# Substitutions in a nanobody against an Hpt domain-containing protein

The target is an Hpt domain-containing protein from Acetobacteraceae.

Target sequence: MIDSSLHRPRASGPSRTGLTTGTMALPPGLAKLCGEELLTRAPKLRSAIALQQREVAREHAHALKGMAANFGLKPLAEALAGLEAAAKQTDAPLDASMQAVEAEIPPALSALGMG

Starting nanobody, numbered sequentially along its chain: EVQLVESGGGLVQPGGSLRLSCAASGRTVSDLNMAWFRQAPGQEREFVAGIFGSRGRTLYADSVRGRFTNSRDNSKNTLYLQMNSLRAEDTAVYYCAAQPRDDLVLSIFLGKDLYWGQGTLVTVSS

Predicted starting complex, target first:
């Protein structure tokens, strides 16, 4: 069993400075980098589904939904929300939800500057 | 747990240079996305420079592009920020931040669930 703690955020320990950053201007190049992440992570999400790793699939879908929402990629965000919700249900099939996500990936990549 | 310790801050004249260091422990720097933030008095913390992924792709705030260079030294498990052509507006406490490499890069800019150092003060003054 792969240790799932390696892909989840850790609690902020005693190194925290106590200040939370608000919304900040995003640097040039971030959208394209997030598009590259979408390209590499979508096959991992498909693989998690194929291996029946529902919690792993849910975690990927949740993270990518947050990214899609922050860039205003509403159809992708909605498809990922549907996949996330289905993954929370015992034995709910995920393939149709994943197909909906995959259909929205090309337009999202174009919007993120990946052509 | 990841721990981050910044050093190298100090007083410098305009046009001068400093190099900040962020020594990491608990994880190798190649397994982290890492960034520098800064906070001037009365201002919100702002992103300065980041290194992302195992290949070290770098992003910079527009205000520092061309003057600051972010880099990693895996043998010392340390992130560096070389600051050249310093200006009075660069005066701030500089913080090192990190997240696991597998986290999405956007999360570092939202400031959520990051490991933070204690900060090091840079003062640019005549």
């Amino acid at each position: 069993m792969i240790d799932s703690s390696l892909h989840r955020p850790r609690a902020s320990g005693p190194s925290r400075t106590g200040l939370t950053t608000g919304t900040m201007a995003l640097p040039p190049g971030l959208a394209k980098l997030c598009g590259e992440e979408l390209l590499t992570r979508a096959p991992k999400l498909r693989s998690a589904i194929a291996l029946q790793q529902r919690e792993v699939a849910r975690e990927h879908a949740h993270a990518l939904k947050g990214m899609a929402a922050n860039f205003g990629l509403k159809p992708l965000a909605e498809a990922l929300a549907g996949l996330e919700a289905a993954a929370k249900q015992t034995d709910a099939p995920l393939d149709a939800s994943m197909q909906a996500v995959e259909a929205e990936i090309p337009p999202a990549l174009s919007a993120l500057g990946m052509g | 747990e990841v721990q981050l310790v910044e050093s190298g801050g100090g007083l410098v004249q305009p046009g001068g240079s400093l190099r900040l260091s962020c020594a990491a422990s608990g994880r190798t720097v190649s397994d982290l996305n890492m960034a520098w933030f800064r906070q001037a008095p009365g201002q919100e913390r702002e992103f300065v420079a980041g290194i992302f992924g195992s290949r070290g792709r770098t992003l910079y705030a527009d205000s520092v592009r061309g003057r600051f260079t972010n880099s990693r030294d895996n043998s010392k498990n340390t992130l560096y920020l070389q600051m050249n052509s310093l200006r009075a507006e660069d005066t701030a406490v500089y913080y090192c931040a990190a997240q696991p490499r597998d986290d999405l890069v956007l999360s570092i800019f939202l400031g959520k669930d990051l490991y933070w150092g204690q900060g090091t003060l840079v003062t640019v003054s005549s």

Every structure and binding effect described here is a computational prediction, with nothing measured.

## R57N + D103R + G111L

In the starting binder, our first reference, R57 of CDR2 rests on target L33 and forms a salt bridge with target E36. In CDR3, D103 makes a backbone hydrogen bond to target R41, and G111 has no stable contact. Should R57N + D103R + G111L go into affinity maturation?

Yes, it is predicted to boost binding, and this mutant becomes the reference. The pose shifts. N57 keeps target L33 without the salt bridge, R103 only grazes target E37 and R41, and L111 reaches target M24. Leucine and methionine make a natural hydrophobic pair, but no single substitution can take the credit.

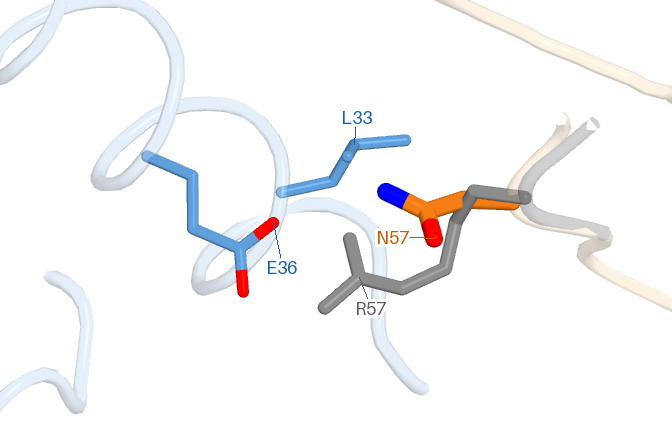
R57N near target L33 and E36, with the old binder laid onto the new pose, the old side chain gray, the new one orange and target residues blue. Only one of the repeated predictions is pictured each time, with dashes for its possible hydrogen bonds; only those that persist from model to model count as bonds in the text.

## D102E + R103Y + F109M

Binder D102 makes a backbone hydrogen bond to target R41, R103 brushes target E37 and R41, and F109 lies against target L26, P27 and L30. Suppose someone says D102E + R103Y + F109M would impair recognition. Is that true?

It is: predicted recognition suffers badly, so the reference stays. In a shifted pose, E102 keeps the hydrogen bond, Y103 just skims target R41, and M109 loses target L26. A flexible methionine may cover this hydrophobic patch less well than a broad ring, though the other substitutions could contribute.

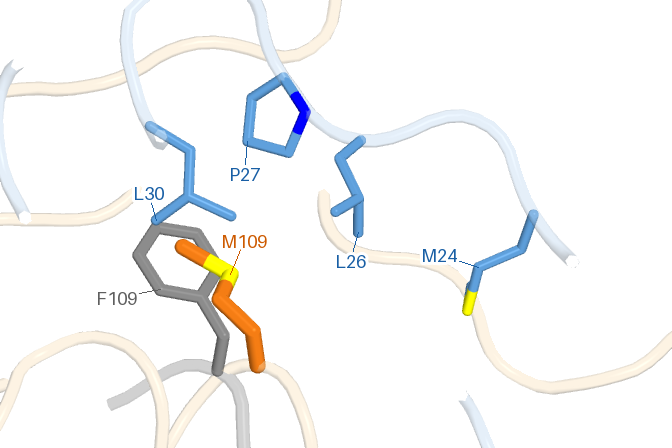
F109M with target M24, L26, P27 and L30.

## L59I + R101K

Binder L59, in CDR2, sits against target P27, G29, L30 and L33, while R101 has no lasting contact. Could you tell me whether L59I + R101K is likely to hurt the interaction?

Yes, the modelled interaction is much weaker, and we keep the reference. The pose moves, I59 retains only target P27 and L30, and K101 lightly touches target R41. Isoleucine branches closer to the backbone than leucine, so it may fit poorly where the target's loop enters a helix.

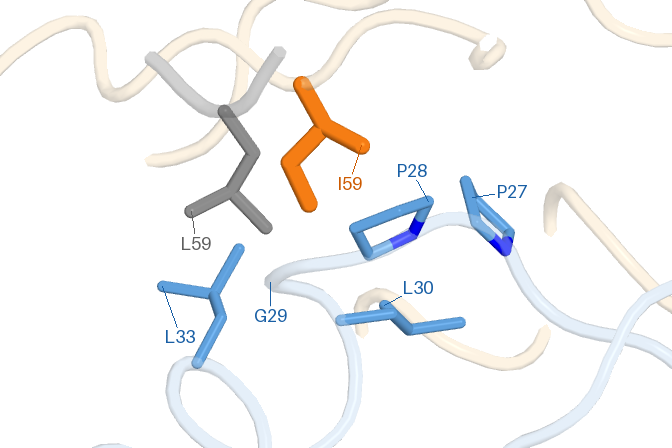
L59I with target P27, P28, G29, L30 and L33.

## L104F + L111R

Binder L104 nestles among target E37, R41, A63 and L64, all in helices, and L111 touches target M24. Should the L104F + L111R mutant bind worse than the reference?

Yes, far worse by prediction, and it is dropped. No reliable pose emerges, so we have no new contacts to read. The ring may be too bulky for the leucine's site, or the arginine's charge may sit badly beside methionine.

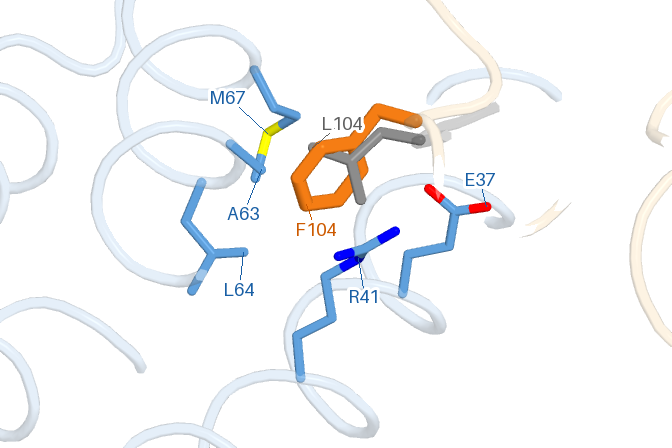
L104F with target E37, R41, A63, L64 and M67.

## L104F + V105I + L110G

Next to binder L104 in its helical site, V105 contacts target L33 and E37 and makes a backbone hydrogen bond to the latter. Binder L110 grazes target N70. Does L104F + V105I + L110G belong in the next maturation round?

No, it is predicted to undermine binding severely, and it goes no further. Its placement on the target is uncertain. Enlarging two neighboring side chains could crowd the interface, while glycine could loosen CDR3.

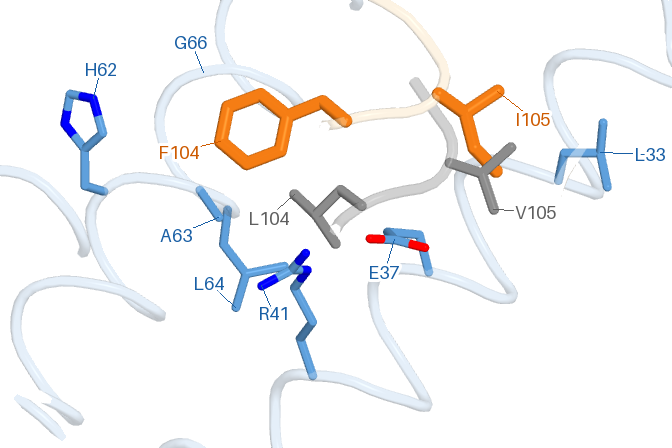
L104F + V105I with target L33, E37, R41, A63 and L64.

## F52L + F109P

Binder F52, in CDR2, leans on target L33, and F109 covers target L26, P27 and L30. True or false: F52L + F109P would impair recognition?

True, computed recognition falls sharply, and the reference stands. The mutant has no dependable pose. Losing both rings probably costs hydrophobic packing, and proline may also distort the CDR3 backbone.

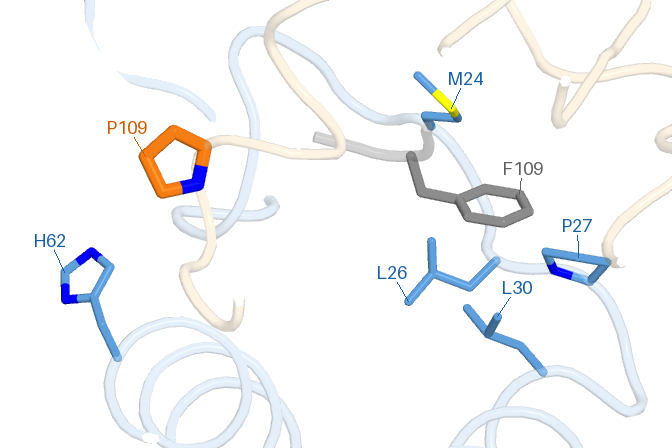
F109P near target L26, P27 and L30, with the mutant laid onto the reference pose.

## N57S + R101A + L111G

Binder N57 touches target L33, R101 has no regular partner, and L111 meets target M24. Would you expect N57S + R101A + L111G to hurt the interaction?

No, the predicted interaction stays about the same, and the reference is retained. The pose shifts, S57 still touches target L33, and neither A101 nor G111 holds a contact. Position 57 seems to accept another small polar residue, and the packing on target M24 looks dispensable, at least in this combination.

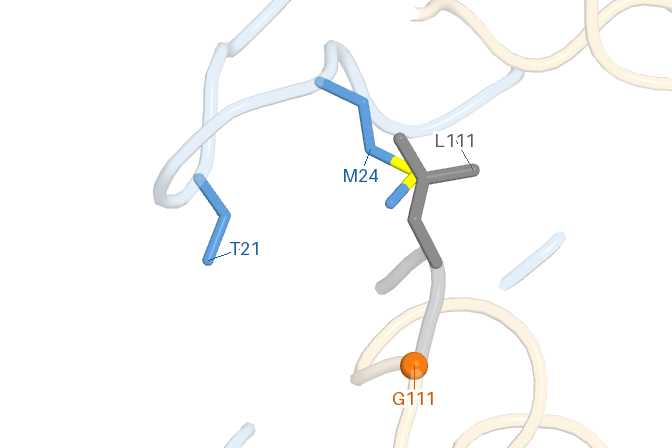
L111G with target T21 and M24.

## F52L + L104F + L106E

Binder F52 contacts target L33, and L104 lies among target E37, R41, A63 and L64. Binder L106 rests on a helical surface formed by target M67, N70 and F71. Will F52L + L104F + L106E bind worse than the reference?

Yes, it is expected to bind much worse, and we set it aside. No convincing pose is found. Glutamate puts a charge where leucine met a largely hydrophobic surface, which is plausibly costly, but both companion substitutions have also appeared in poor mutants.

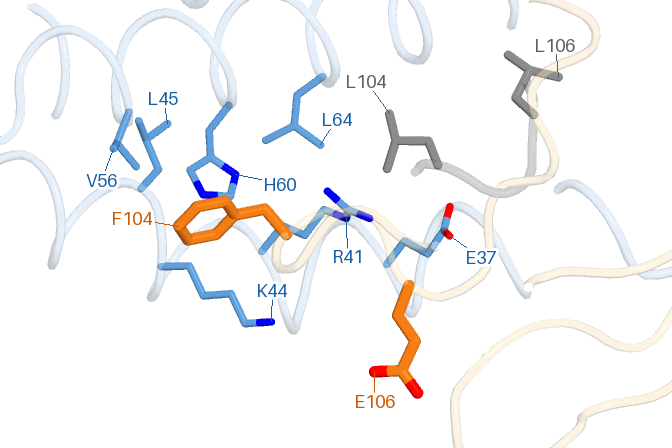
L104F + L106E with target E37, R41 and L64 among the residues drawn, the mutant laid onto the reference pose.

## N57L + L111E

Binder N57 and L111 touch target L33 and M24, respectively. Should we take N57L + L111E into affinity maturation?

No, predicted binding drops steeply, and the reference is unchanged. With the pose unresolved, contacts cannot explain the result. Since a mutant with glycine at 111 holds up, losing the leucine is an unlikely explanation by itself. A charge near target M24, or a hydrophobic side chain at binder position 57, may be the trouble.

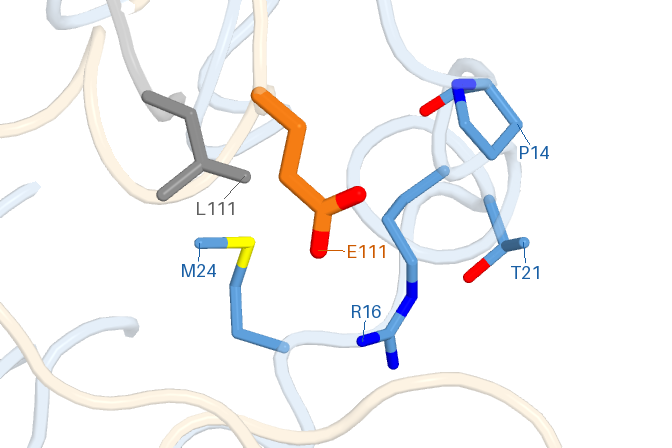
L111E with target P14, R16, T21 and M24.

## N57Y + L114Y

Binder N57 lies on target L33, whereas L114 of CDR3 makes no consistent contact. Is it true that N57Y + L114Y would impair recognition?

Yes, the prediction is a large impairment, so neither substitution is kept. The binder cannot be placed with confidence. A rigid ring may be awkward at 57, where asparagine and serine are accommodated, or Y114 may disturb the shape of CDR3.

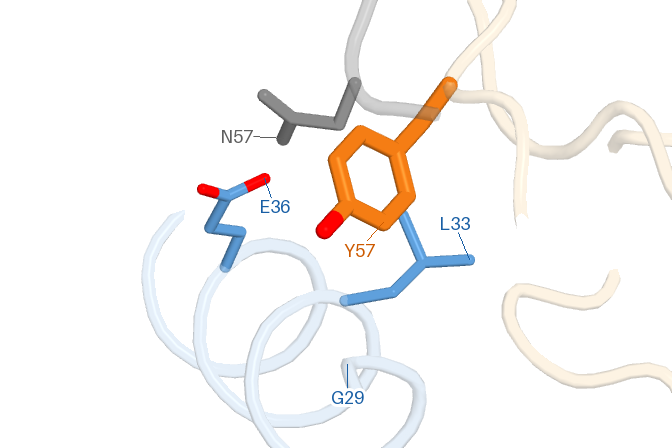
N57Y with target G29, L33 and E36.

## V105N + F109S

Binder V105 packs against target L33 and E37, with a backbone hydrogen bond to E37, and F109 spans target L26, P27 and L30. Is V105N + F109S likely to hurt the interaction?

Yes, heavily in the model, and we stay with the reference. There is no trustworthy pose. Both substitutions replace hydrophobic side chains with polar ones, which probably make poor partners for the target's leucines and proline.

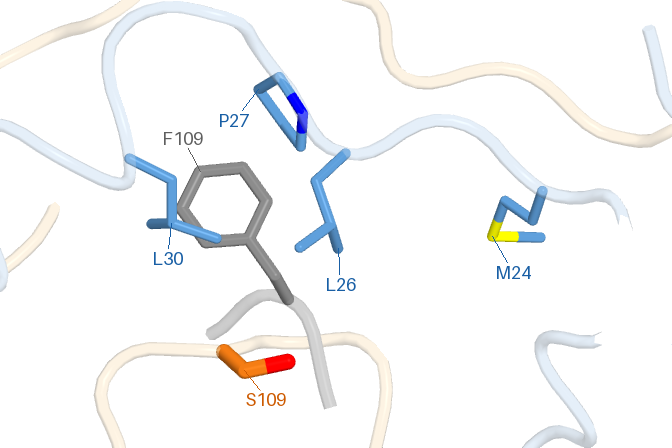
F109S with target M24, L26, P27 and L30.

## D102P + F109I

Binder D102 has its backbone hydrogen bond to target R41, and F109 sits on target L26, P27 and L30. Should D102P + F109I bind worse than the reference?

Yes, its computed binding is far poorer, and it is discarded. Again the pose is uncertain. Isoleucine is hydrophobic but lacks the ring's flat face, and proline may bend the backbone away from target R41. Either could account for the loss.

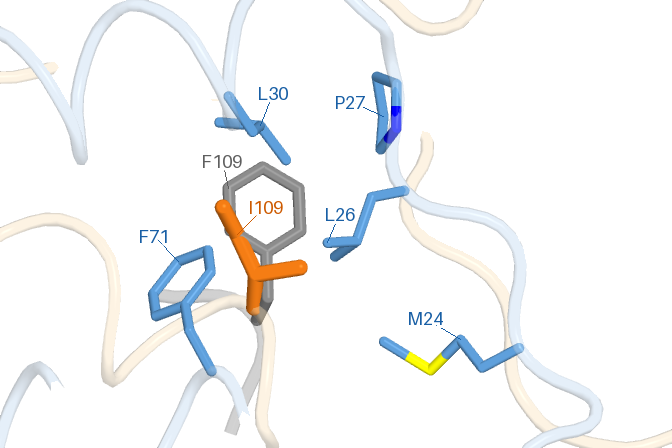
F109I with target M24, L26, P27, L30 and F71.

## L59T + F109G

Binder L59 and F109 share target P27 and L30. The former also reaches target G29 and L33, and the latter target L26. Is L59T + F109G one to carry into maturation?

No, it is predicted to weaken binding greatly, so the reference remains. The model settles on no clear pose. Shrinking both side chains probably strips hydrophobic cover from the same patch on two sides.

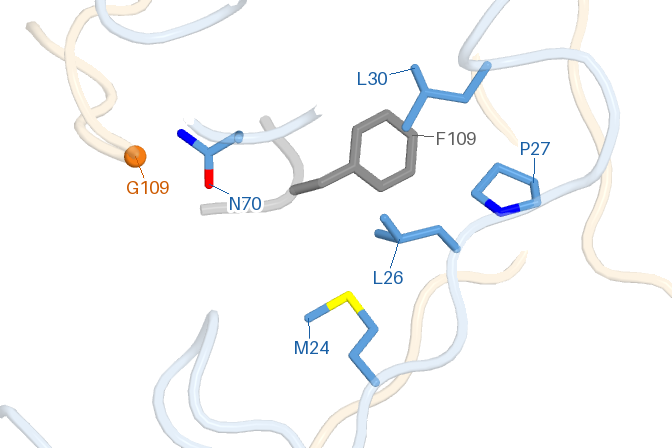
F109G near target L26, P27 and L30, with the mutant laid onto the reference pose.

## N33H + D102E

Binder N33, in CDR1, has no persistent contact, and D102 hydrogen-bonds through the backbone to target R41. Someone claims that N33H + D102E would impair recognition. Do you agree?

The prediction says otherwise: recognition improves, and this mutant is the new reference. The pose shifts, H33 brushes target E37, and E102 preserves the hydrogen bond. A longer acidic side chain might suit the nearby arginine, but these small contact changes do not really explain the gain. It does suggest that the earlier loss with D102E + R103Y + F109M came from the other two substitutions.

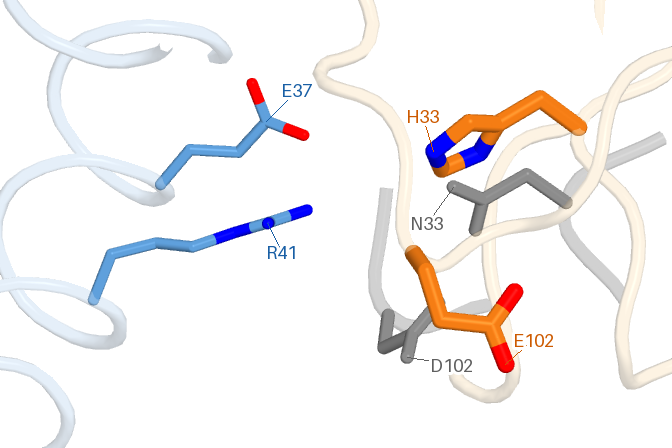
N33H + D102E with target E37 and R41.

## L106W + F109V

Binder L106 lies on target M67, N70 and F71, and F109 on target L26, P27 and L30. Can you say whether L106W + F109V is likely to hurt the interaction?

Yes, the expected loss is large, and the mutant is left behind. It yields no credible pose. Valine is probably too short to stand in for the ring at 109, and tryptophan may be too large at 106, though we cannot judge them separately.

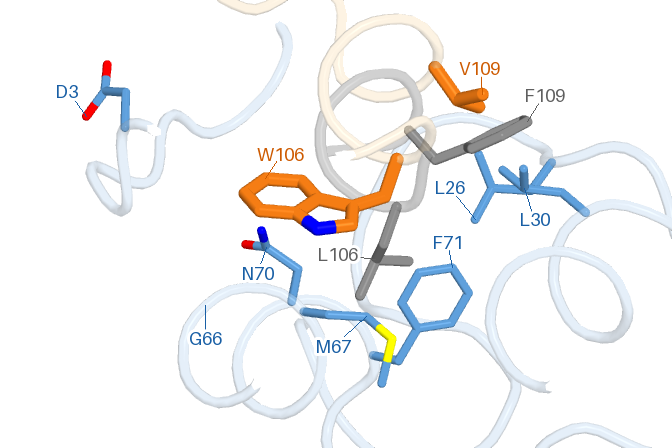
L106W + F109V with target L26, L30, M67, N70 and F71.

## L106Y + L110K

In the current reference, binder L106 contacts target M67, N70 and F71, while L110 rests on target P14. Should L106Y + L110K bind worse than the reference?

No, it is predicted to bind better, and it takes over as the reference. In the shifted pose, Y106 trades target F71 for G66 while keeping M67 and N70, and K110 packs against target T21. Elsewhere, binder L59 loses target L33, and R103 loses a backbone hydrogen bond it had been making to target R41.

Glycine leaves room on a helix for a flat ring, which may favor tyrosine here. Lysine may suit the polar loop around target T21, and the credit cannot be divided between them.

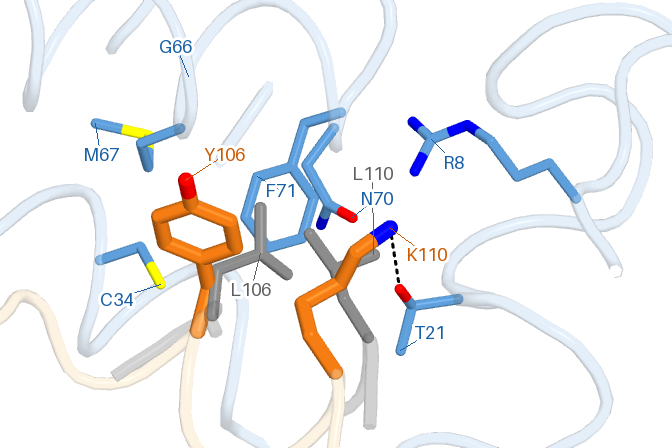
L106Y + L110K with target T21, G66, M67, N70 and F71.

## L104F + Y106F

Binder L104 sits among target E37, R41, A63 and L64, and Y106 lies along target G66, M67 and N70. Should L104F + Y106F go into affinity maturation?

No, modelled binding is far weaker, and the reference holds. The pose changes. F104 keeps target E37 and R41 but exchanges A63 and L64 for C34 and M67. F106 keeps target N70 but leaves G66 and M67 for L26, L30 and F71.

A ring at 104 may fail to seat where leucine does and so displace CDR3. That would fit the poor predictions for every mutant carrying L104F, although the missing hydroxyl at 106 could matter too.

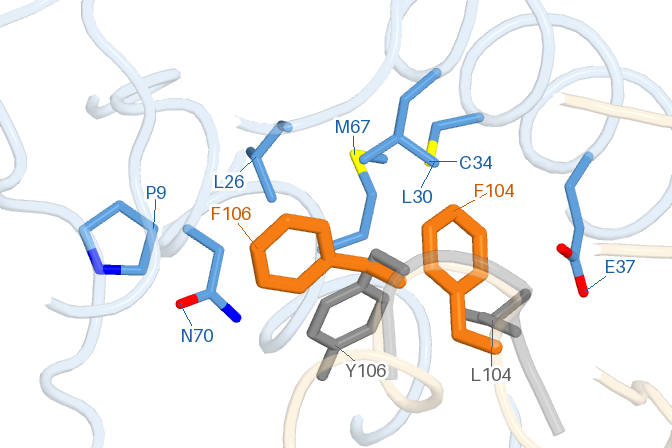
L104F + Y106F with target L26, L30, C34, E37, M67 and N70.

## What does this target want from a binder?

The best design overall carries N33H + R57N + D102E + D103R + L106Y + L110K + G111L. It is predicted to bind far better than the starting nanobody, and its interface is modelled with confidence.

Final sequence: EVQLVESGGGLVQPGGSLRLSCAASGRTVSDLHMAWFRQAPGQEREFVAGIFGSRGNTLYADSVRGRFTNSRDNSKNTLYLQMNSLRAEDTAVYYCAAQPRERLVYSIFKLKDLYWGQGTLVTVSS

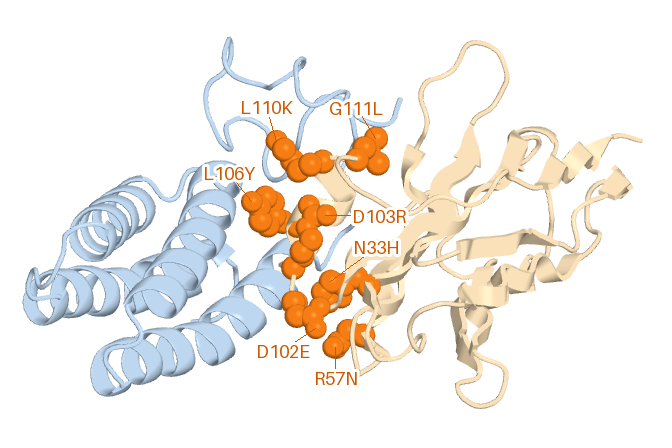
The whole final complex, with the target pale blue, the binder pale orange and side chains that differ from the start as orange spheres.

The predictions favor hydrophobic cover over the target's stretch from L26 to L33. Binder F109 and L59 supply much of it, with F52 and V105 on target L33 and the framework residues F47 and D62 on target P27 and P28. Keep phenylalanine at 109 and leucine at 59: every mutant replacing either fares far worse, though each also carries other substitutions.

Against the target's helices, the favored binder has leucine at 104, valine at 105 and tyrosine at 106. Backbone hydrogen bonds join binder V105 to target E37 and binder E102 to target R41.

The edges appear more forgiving. Asparagine or serine serves at binder position 57, and the starting salt bridge to target E36 is not required. Binder K110 fits against target T21, while L111 joins framework F37 on target M24, though glycine at 111 is tolerated.

With the caution that no substitution is tested alone, the predictions argue against phenylalanine at binder position 104, prolines at 102 or 109, a smaller residue at 52, leucine or tyrosine at 57, asparagine at 105, and charges at 106 or 111. They favor preserving the shape of the hydrophobic core, where even conservative swaps accompany large predicted losses.